# A helical minibinder against KdpE

The starting design was a 78-residue minibinder that laid two helices against KdpE, the KDP operon transcriptional regulatory protein of *Escherichia coli*.

Target sequence: MTNVLIVEDEQAIRRFLRTALEGDGMRVFEAETLQRGLLEAATRKPDLIILDLGLPDGDGIEFIRDLRQWSAVPVIVLSARSEESDKIAALDAGADDYLSKPFGIGELQARLRVALRRHSATTAPDPLVKFSDVTVDLAARVIHRGEEEVHLTPIEFRLLAVLLNNAGKVLTQRQLLNQVWGPNAVEHSHYLRIYMGHLRQKLEQDPARPRHFITETGIGYRFML

Starting design: SLEEYFRRKIRFIIGFLGDLPRMIRQLADLIREYERAGGGEAERLLARILRKIRKIIEHAELIINAIREVIREYEAAQ

The two are predicted to dock like this:
Amino acid sequence: MTNVLIVEDEQAIRRFLRTALEGDGMRVFEAETLQRGLLEAATRKPDLIILDLGLPDGDGIEFIRDLRQWSAVPVIVLSARSEESDKIAALDAGADDYLSKPFGIGELQARLRVALRRHSATTAPDPLVKFSDVTVDLAARVIHRGEEEVHLTPIEFRLLAVLLNNAGKVLTQRQLLNQVWGPNAVEHSHYLRIYMGHLRQKLEQDPARPRHFITETGIGYRFML
Amino acid sequence: SLEEYFRRKIRFIIGFLGDLPRMIRQLADLIREYERAGGGEAERLLARILRKIRKIIEHAELIINAIREVIREYEAAQ
């Protein structure tokens, strides 16, 4: 039974979300404030948290920072479209994904499933990743497209590995630059775009219309299986 | 069955339409309190009014997206 905590102050919206998630067979806990949300997270030990960033009792980004001092529980933030800097800050603070308002419940459910699967995978990782006609063996550092081996440079492979290890999760430009080029590479965002282009050219069926290496405009990138 | 699936989805949506009149009444109550208030209380009430308006819009958008999703699924099942 998957336990989900909803942190949202509006009763109607909590009821909407609860009904949809219970329809998926989940158990739902609710918190109306950030303060109550931290308490419920600690006492109920949910498998995932849905967090409205715009709660009136505090800073939702500080909630994530506080939570990350003691929990790795997946967090999906709900954010207004106009708050792009808040989305980046939430992801950098440790949120696993964001969802722009307005959103569809199917979209929320899809991101929730990805976040839950990814959390489980860190305890039982799959050494092979497959998408379209591509097979990646991360342990052996071998990539095939159909029957043909595809050569990646060390940076290209490192970028691919970071994306695949975080499949479905949006990674900010800052997170990607730091993980691939190290902490002093943050100002080199044009390198990231170039190497994403290289991965698309080598691994997408149509590099101009990527299905797997997705740009999240103004935020960063997401790998989708 | 397919018909049962769509009946449940429609019932789900109808159930949430009823929240909108309640939220609008809550907004009206806040506006009446604001009209009587001054100083810091008026500022706090204005912030609550604006937040309630945003939440009404947000809830309506959730319902609209749910309706669109049901329509797409029904048309795909034809």

All structures and effects on binding described here came from prediction, not laboratory measurement.

On the binder's first helix, Phe12 and Phe16 rested against the target's helical Phe16 and Thr19, while binder Asp19 paired with target Arg15. The second helix presented Arg51, Lys52 and Lys55 to an acidic patch formed by target Glu8, Asp9, Glu10 and Asp52. Farther along, binder Leu62 met target Ile13, Phe16 and Phe103, and the helix ran beside the target loop spanning Lys101 to Gly104.

Each round made replacements in the template, meaning the best binder so far.

## The helical face and the acidic patch

In round 1, isoleucine in place of Phe12 and glutamate in place of Arg22 were predicted to preserve affinity. The smaller Ile12 reached target Thr19 but no longer Phe16 or Ala20, and Glu22 lost the hydrogen bond to target Gln11. New contacts along the binder's second helix may have compensated. The template stayed.

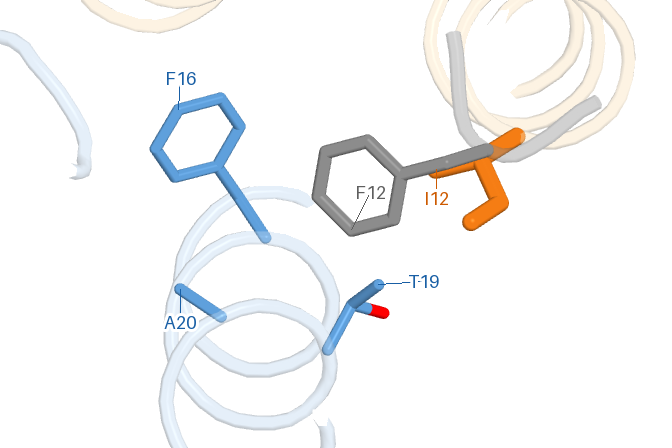
Isoleucine (orange) in place of Phe12 (gray), with target Phe16, Thr19 and Ala20 (blue). Throughout, dashed lines are the polar contacts of just the one model drawn; some don't hold up in repeat predictions, and the text doesn't count them.

Round 2, with asparagine in place of Lys55 and aspartate in place of Glu58, gave what was predicted to be a far looser binder, and was dropped. Lys55 had formed salt bridges to target Glu8, Asp9 and Asp52, and Glu58 to target Lys101. The variant could not be placed reliably, so lost charge pairing was only a plausible explanation.

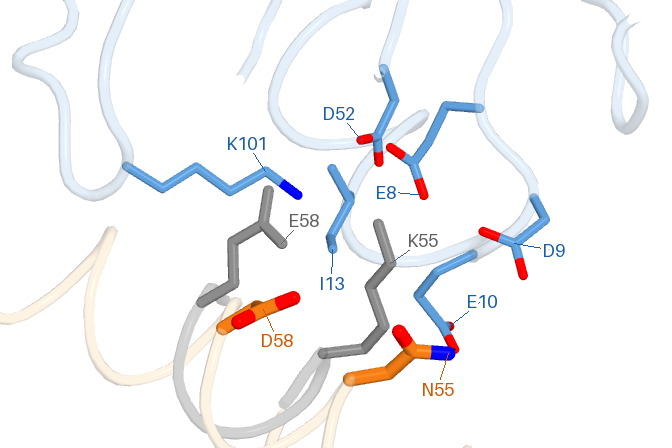
Asparagine in place of Lys55 and aspartate in place of Glu58, with target Glu8, Asp9, Asp52 and Lys101.

## Along the target's Phe103 loop

Once round 3 put glutamine in place of Glu61 and tyrosine in place of Ala66, the binder was expected to grip more tightly. Position 61 lay against target Pro102 either way. Alanine had only grazed target Phe16, whereas the tyrosine ring covered both it and Ile105, suggesting better burial of nonpolar surface. Both replacements entered the template.

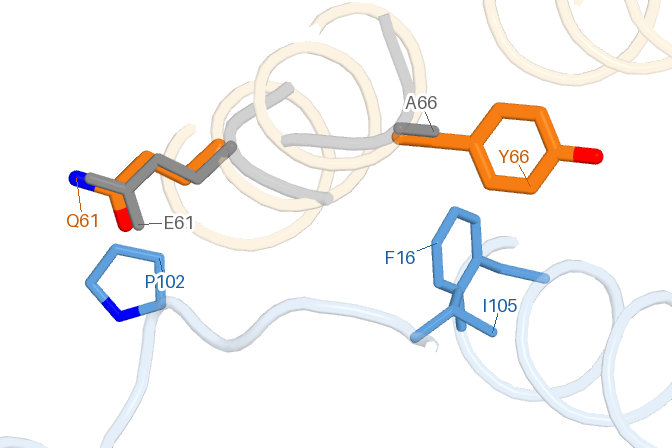
Tyrosine in place of Ala66 and glutamine in place of Glu61, with target Phe16, Pro102 and Ile105.

Incorporating glutamate in place of Arg22 and methionine in place of Asn65 slightly reduced predicted affinity in round 4. Arg22 had little contact to lose in this template. Met65 still touched target Phe103 but could not donate asparagine's hydrogen bond to its backbone, which may explain the small cost. Neither was kept.

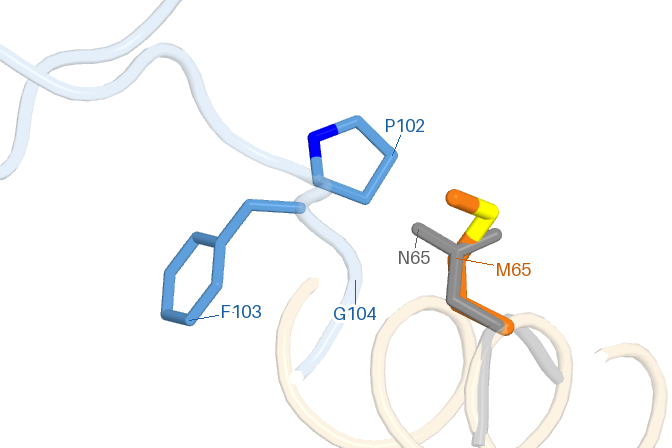
Methionine in place of Asn65, with target Pro102, Phe103 and Gly104.

## Around target Asp9 and Ala12

In round 5, binding after isoleucine in place of Leu17 and histidine in place of Arg51 was computed to improve. Position 17 made no lasting target contact in either form. Arg51 had formed a salt bridge with target Asp9 and reached Gly54, Leu55 and Pro56; His51 hydrogen-bonded to Asp9 and sat against it and Pro56. A compact ring may suit these loops, though an internal effect of Ile17 could not be excluded. Both were carried forward.

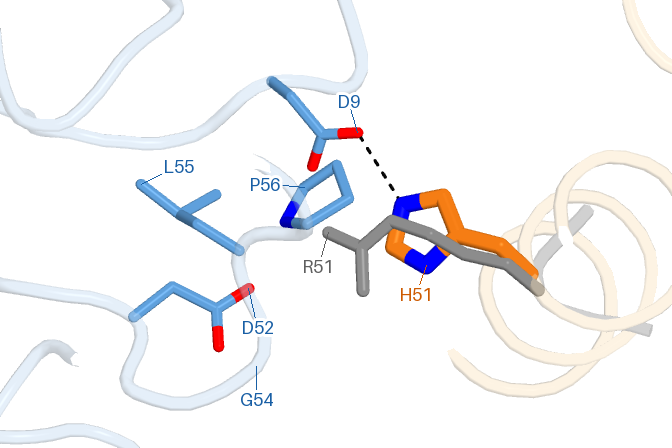
Histidine in place of Arg51, with target Asp9, Gly54, Leu55 and Pro56.

Arginine in place of Glu35 and phenylalanine in place of His59, in round 6, were predicted to leave affinity about level. Position 35 did not engage the target. Phe59 extended histidine's contact with target Ala12 to Ile13 and Phe16, yet the added packing brought no evident benefit, and the template stood.

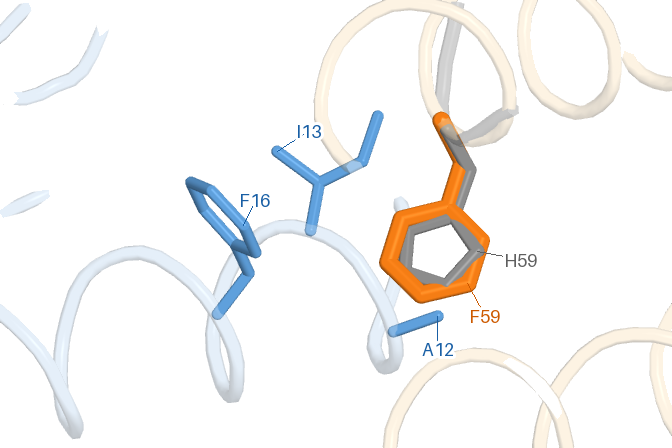
Phenylalanine in place of His59, with target Ala12, Ile13 and Phe16.

In round 7, arginine in place of His51 and methionine in place of Asn65 made the modelled binder looser. Arg51 regained its salt bridge to target Asp9 and its bond to the Gly54 backbone, while Met65 again forfeited the hydrogen bond to target Phe103. Given rounds 4 and 5, either could have contributed, and both were discarded.

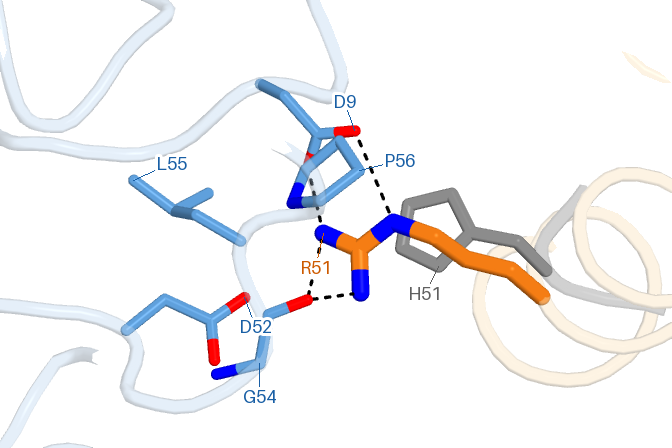
Arginine in place of His51, with target Asp9, Gly54, Leu55 and Pro56.

Once round 8 put tryptophan in place of Gly15 and lysine in place of His51, the expected grip was far looser. Lys51 paired with target Asp9 but left Pro56 uncovered. Gly15 had hydrogen-bonded through its backbone to target Arg15; tryptophan instead lay against that arginine and Thr19, perhaps crowding a close approach between helices. The template was retained.

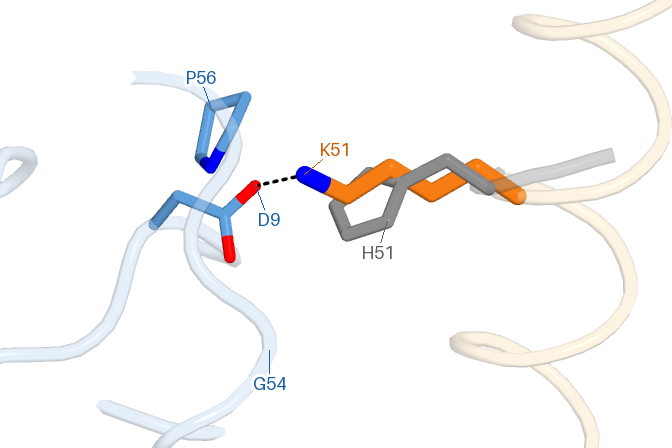
Lysine in place of His51, with target Asp9, Gly54 and Pro56.

## Target Glu10, Lys101 and their neighbours

Incorporating tyrosine in place of Arg22 and arginine in place of Met23 sharply reduced predicted affinity in round 9. Tyr22 found no stable partner, and Arg23 took over the salt bridge to target Glu10 without keeping methionine's contact with Ala12. Binder Gly15 also lost its hydrogen bond, suggesting that the first helix had shifted. The pair was dropped.

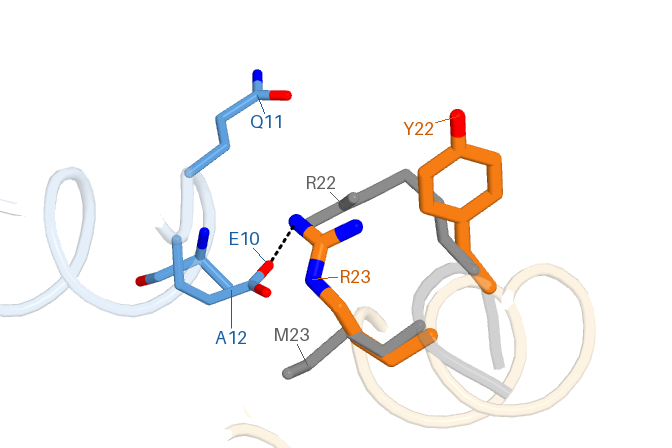
Arginine in place of Met23 and tyrosine in place of Arg22, with target Glu10, Gln11 and Ala12.

In round 10, computed binding after arginine in place of Glu58 and tryptophan in place of Ile63 was much weaker. Arg58 exchanged the salt bridge with target Lys101 for one with Asp52 and reached Leu78 and Ser79. Trp63 lost isoleucine's glancing contact with target Phe16. Binder Gly15, Phe16 and Met23 all shed contacts, so the added bulk may have disturbed the fit. Neither was kept.

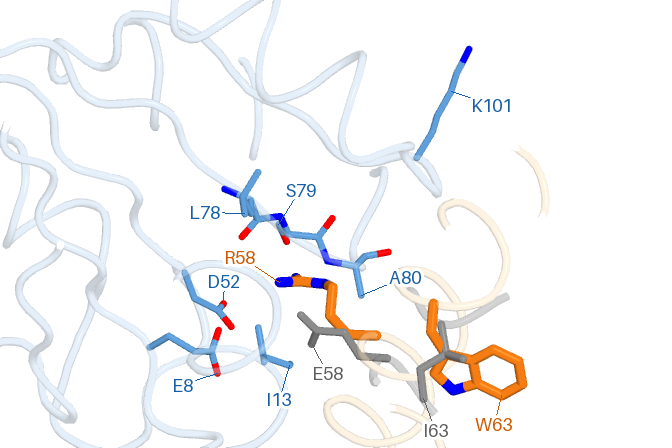
Arginine in place of Glu58 and tryptophan in place of Ile63, with target Asp52, Leu78, Ser79 and Lys101.

Glutamine in place of both Arg22 and Glu58, in round 11, was predicted to preserve affinity. The salt bridge from position 22 to target Glu10 vanished, while Gln58 held target Lys101 by a hydrogen bond and still touched Ile13. Relief of repulsion from target Glu8 and Asp52 may have offset the lost salt bridges. The template stayed.

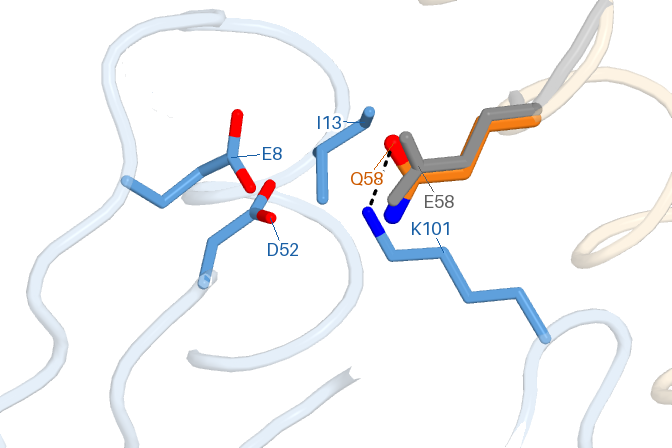
Glutamine in place of Glu58, with target Glu8, Ile13, Asp52 and Lys101.

In round 12, phenylalanine in place of Arg22 and serine in place of Asn65 made the modelled binder neither tighter nor looser. Phe22 gave up target Glu10 and gained no partner. Ser65 bonded to the target backbone at Ile105 instead of Phe103, apparently an adequate substitute that methionine could not offer. Neither was adopted.

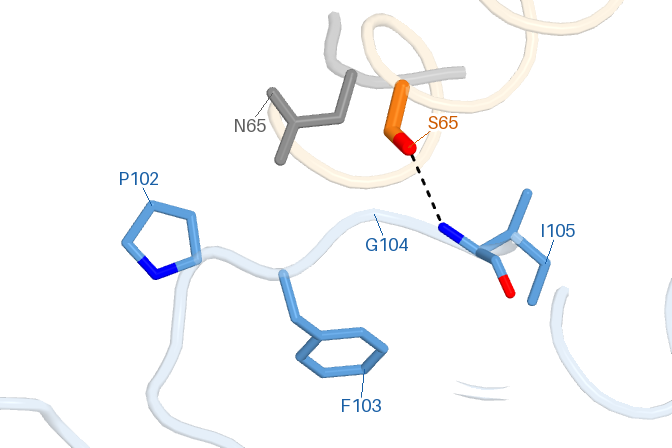
Serine in place of Asn65, with target Pro102, Phe103, Gly104 and Ile105.

Once round 13 put aspartate in place of Glu58 and glutamate in place of Gln61, the binder was expected to grip about as tightly as the template, which stood. Asp58 lost target Ile13 but kept the Lys101 salt bridge, and Glu61 remained on target Pro102. This tolerance of aspartate, albeit in a different background, pointed to losing binder Lys55 as the likelier problem in round 2.

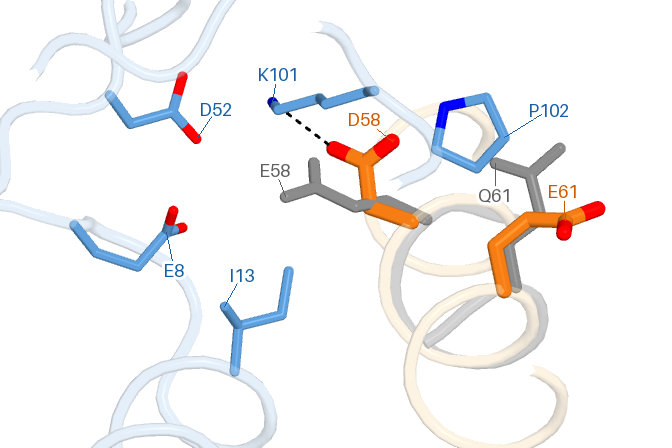
Aspartate in place of Glu58 and glutamate in place of Gln61, with target Ile13, Asp52, Lys101 and Pro102.

## The surface around target Phe16

Incorporating histidine in place of binder Phe16 and phenylalanine in place of His59 slightly raised predicted affinity in round 14. His16 stayed against target Phe16 and traded Thr19 for packing and a hydrogen bond with Arg15. Phe59 again spread from target Ala12 onto Ile13 and Phe16. Round 6 hinted that the gain needed His16, but neither replacement was tested alone. Both joined the template.

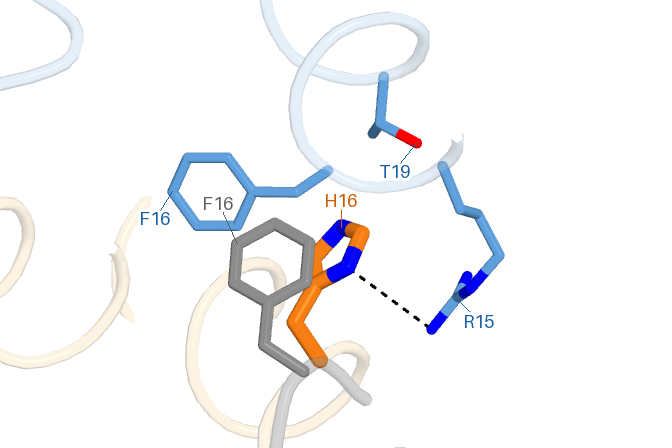
Histidine in place of binder Phe16, with target Arg15, Phe16 and Thr19.

In round 15, predicted binding after glutamate in place of Phe12 and leucine in place of Phe59 was essentially unchanged. Of the rings' target contacts, Glu12 kept only Thr19 and Leu59 only Phe16. Binder Ile63 now met target Phe16, but the contacts did not fully explain why the losses cost so little. The template remained.

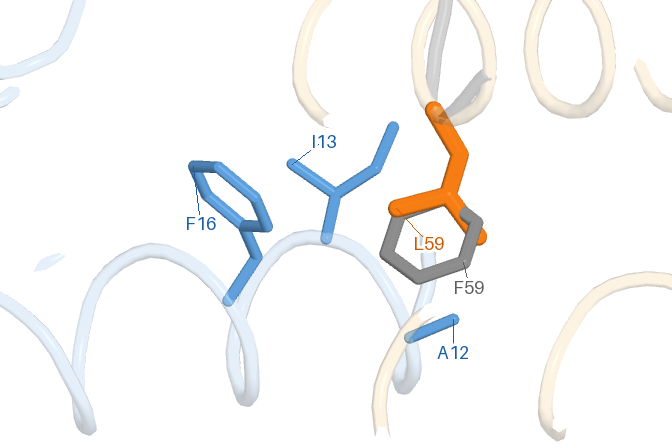
Leucine in place of Phe59, with target Ala12, Ile13 and Phe16.

In round 16, threonine in place of Phe12 and arginine in place of Leu62 made the modelled binder looser, and were discarded. Thr12 merely brushed target Thr19, though position 12 had tolerated lost packing before. Arg62 kept leucine's nonpolar neighbours but brought a positive charge among them, near target Lys101, and binder Asn65 lost its hydrogen bond. That charge seemed the likelier cause.

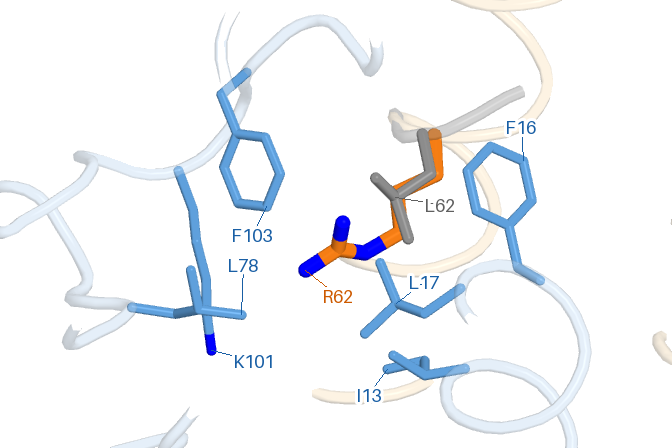
Arginine in place of Leu62, with target Ile13, Phe16, Lys101 and Phe103.

## The whole interface

The best design was the round 14 template, carrying His16, Ile17, His51, Phe59, Gln61 and Tyr66. It was predicted to bind far better than the start, with a confidently modelled interface.

Final design: SLEEYFRRKIRFIIGHIGDLPRMIRQLADLIREYERAGGGEAERLLARILHKIRKIIEFAQLIINYIREVIREYEAAQ

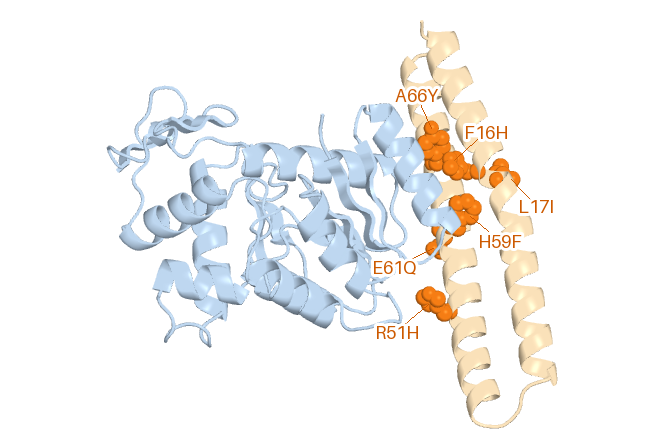
The final complex, with KdpE pale blue, the binder pale orange and side chains that differ from the start as orange spheres.

At the target's acidic patch, the predictions favored binder Lys55, with histidine at 51 ahead of the variants carrying arginine or lysine. Over the nonpolar surface of target Ile13, Phe16, Phe103 and Ile105, they favored designs with binder Leu62 and Tyr66. Beside the target loop, position 58 was suited by an acid or amide that could engage Lys101, and 65 by a small hydrogen-bond donor. On the first helix, the favored arrangement held Gly15, His16 and Asp19 against target Arg15, and Met23 against target Ala12, although binder Asp19, like Lys52, was never varied.

Binder positions 12, 22, 59 and 61 accepted different side chains. The predictions argued against removing Lys55, adding bulk at 15 or 63, placing arginine at 23, 58 or 62, and putting methionine at 65, though each of these cautions was inferred from paired replacements.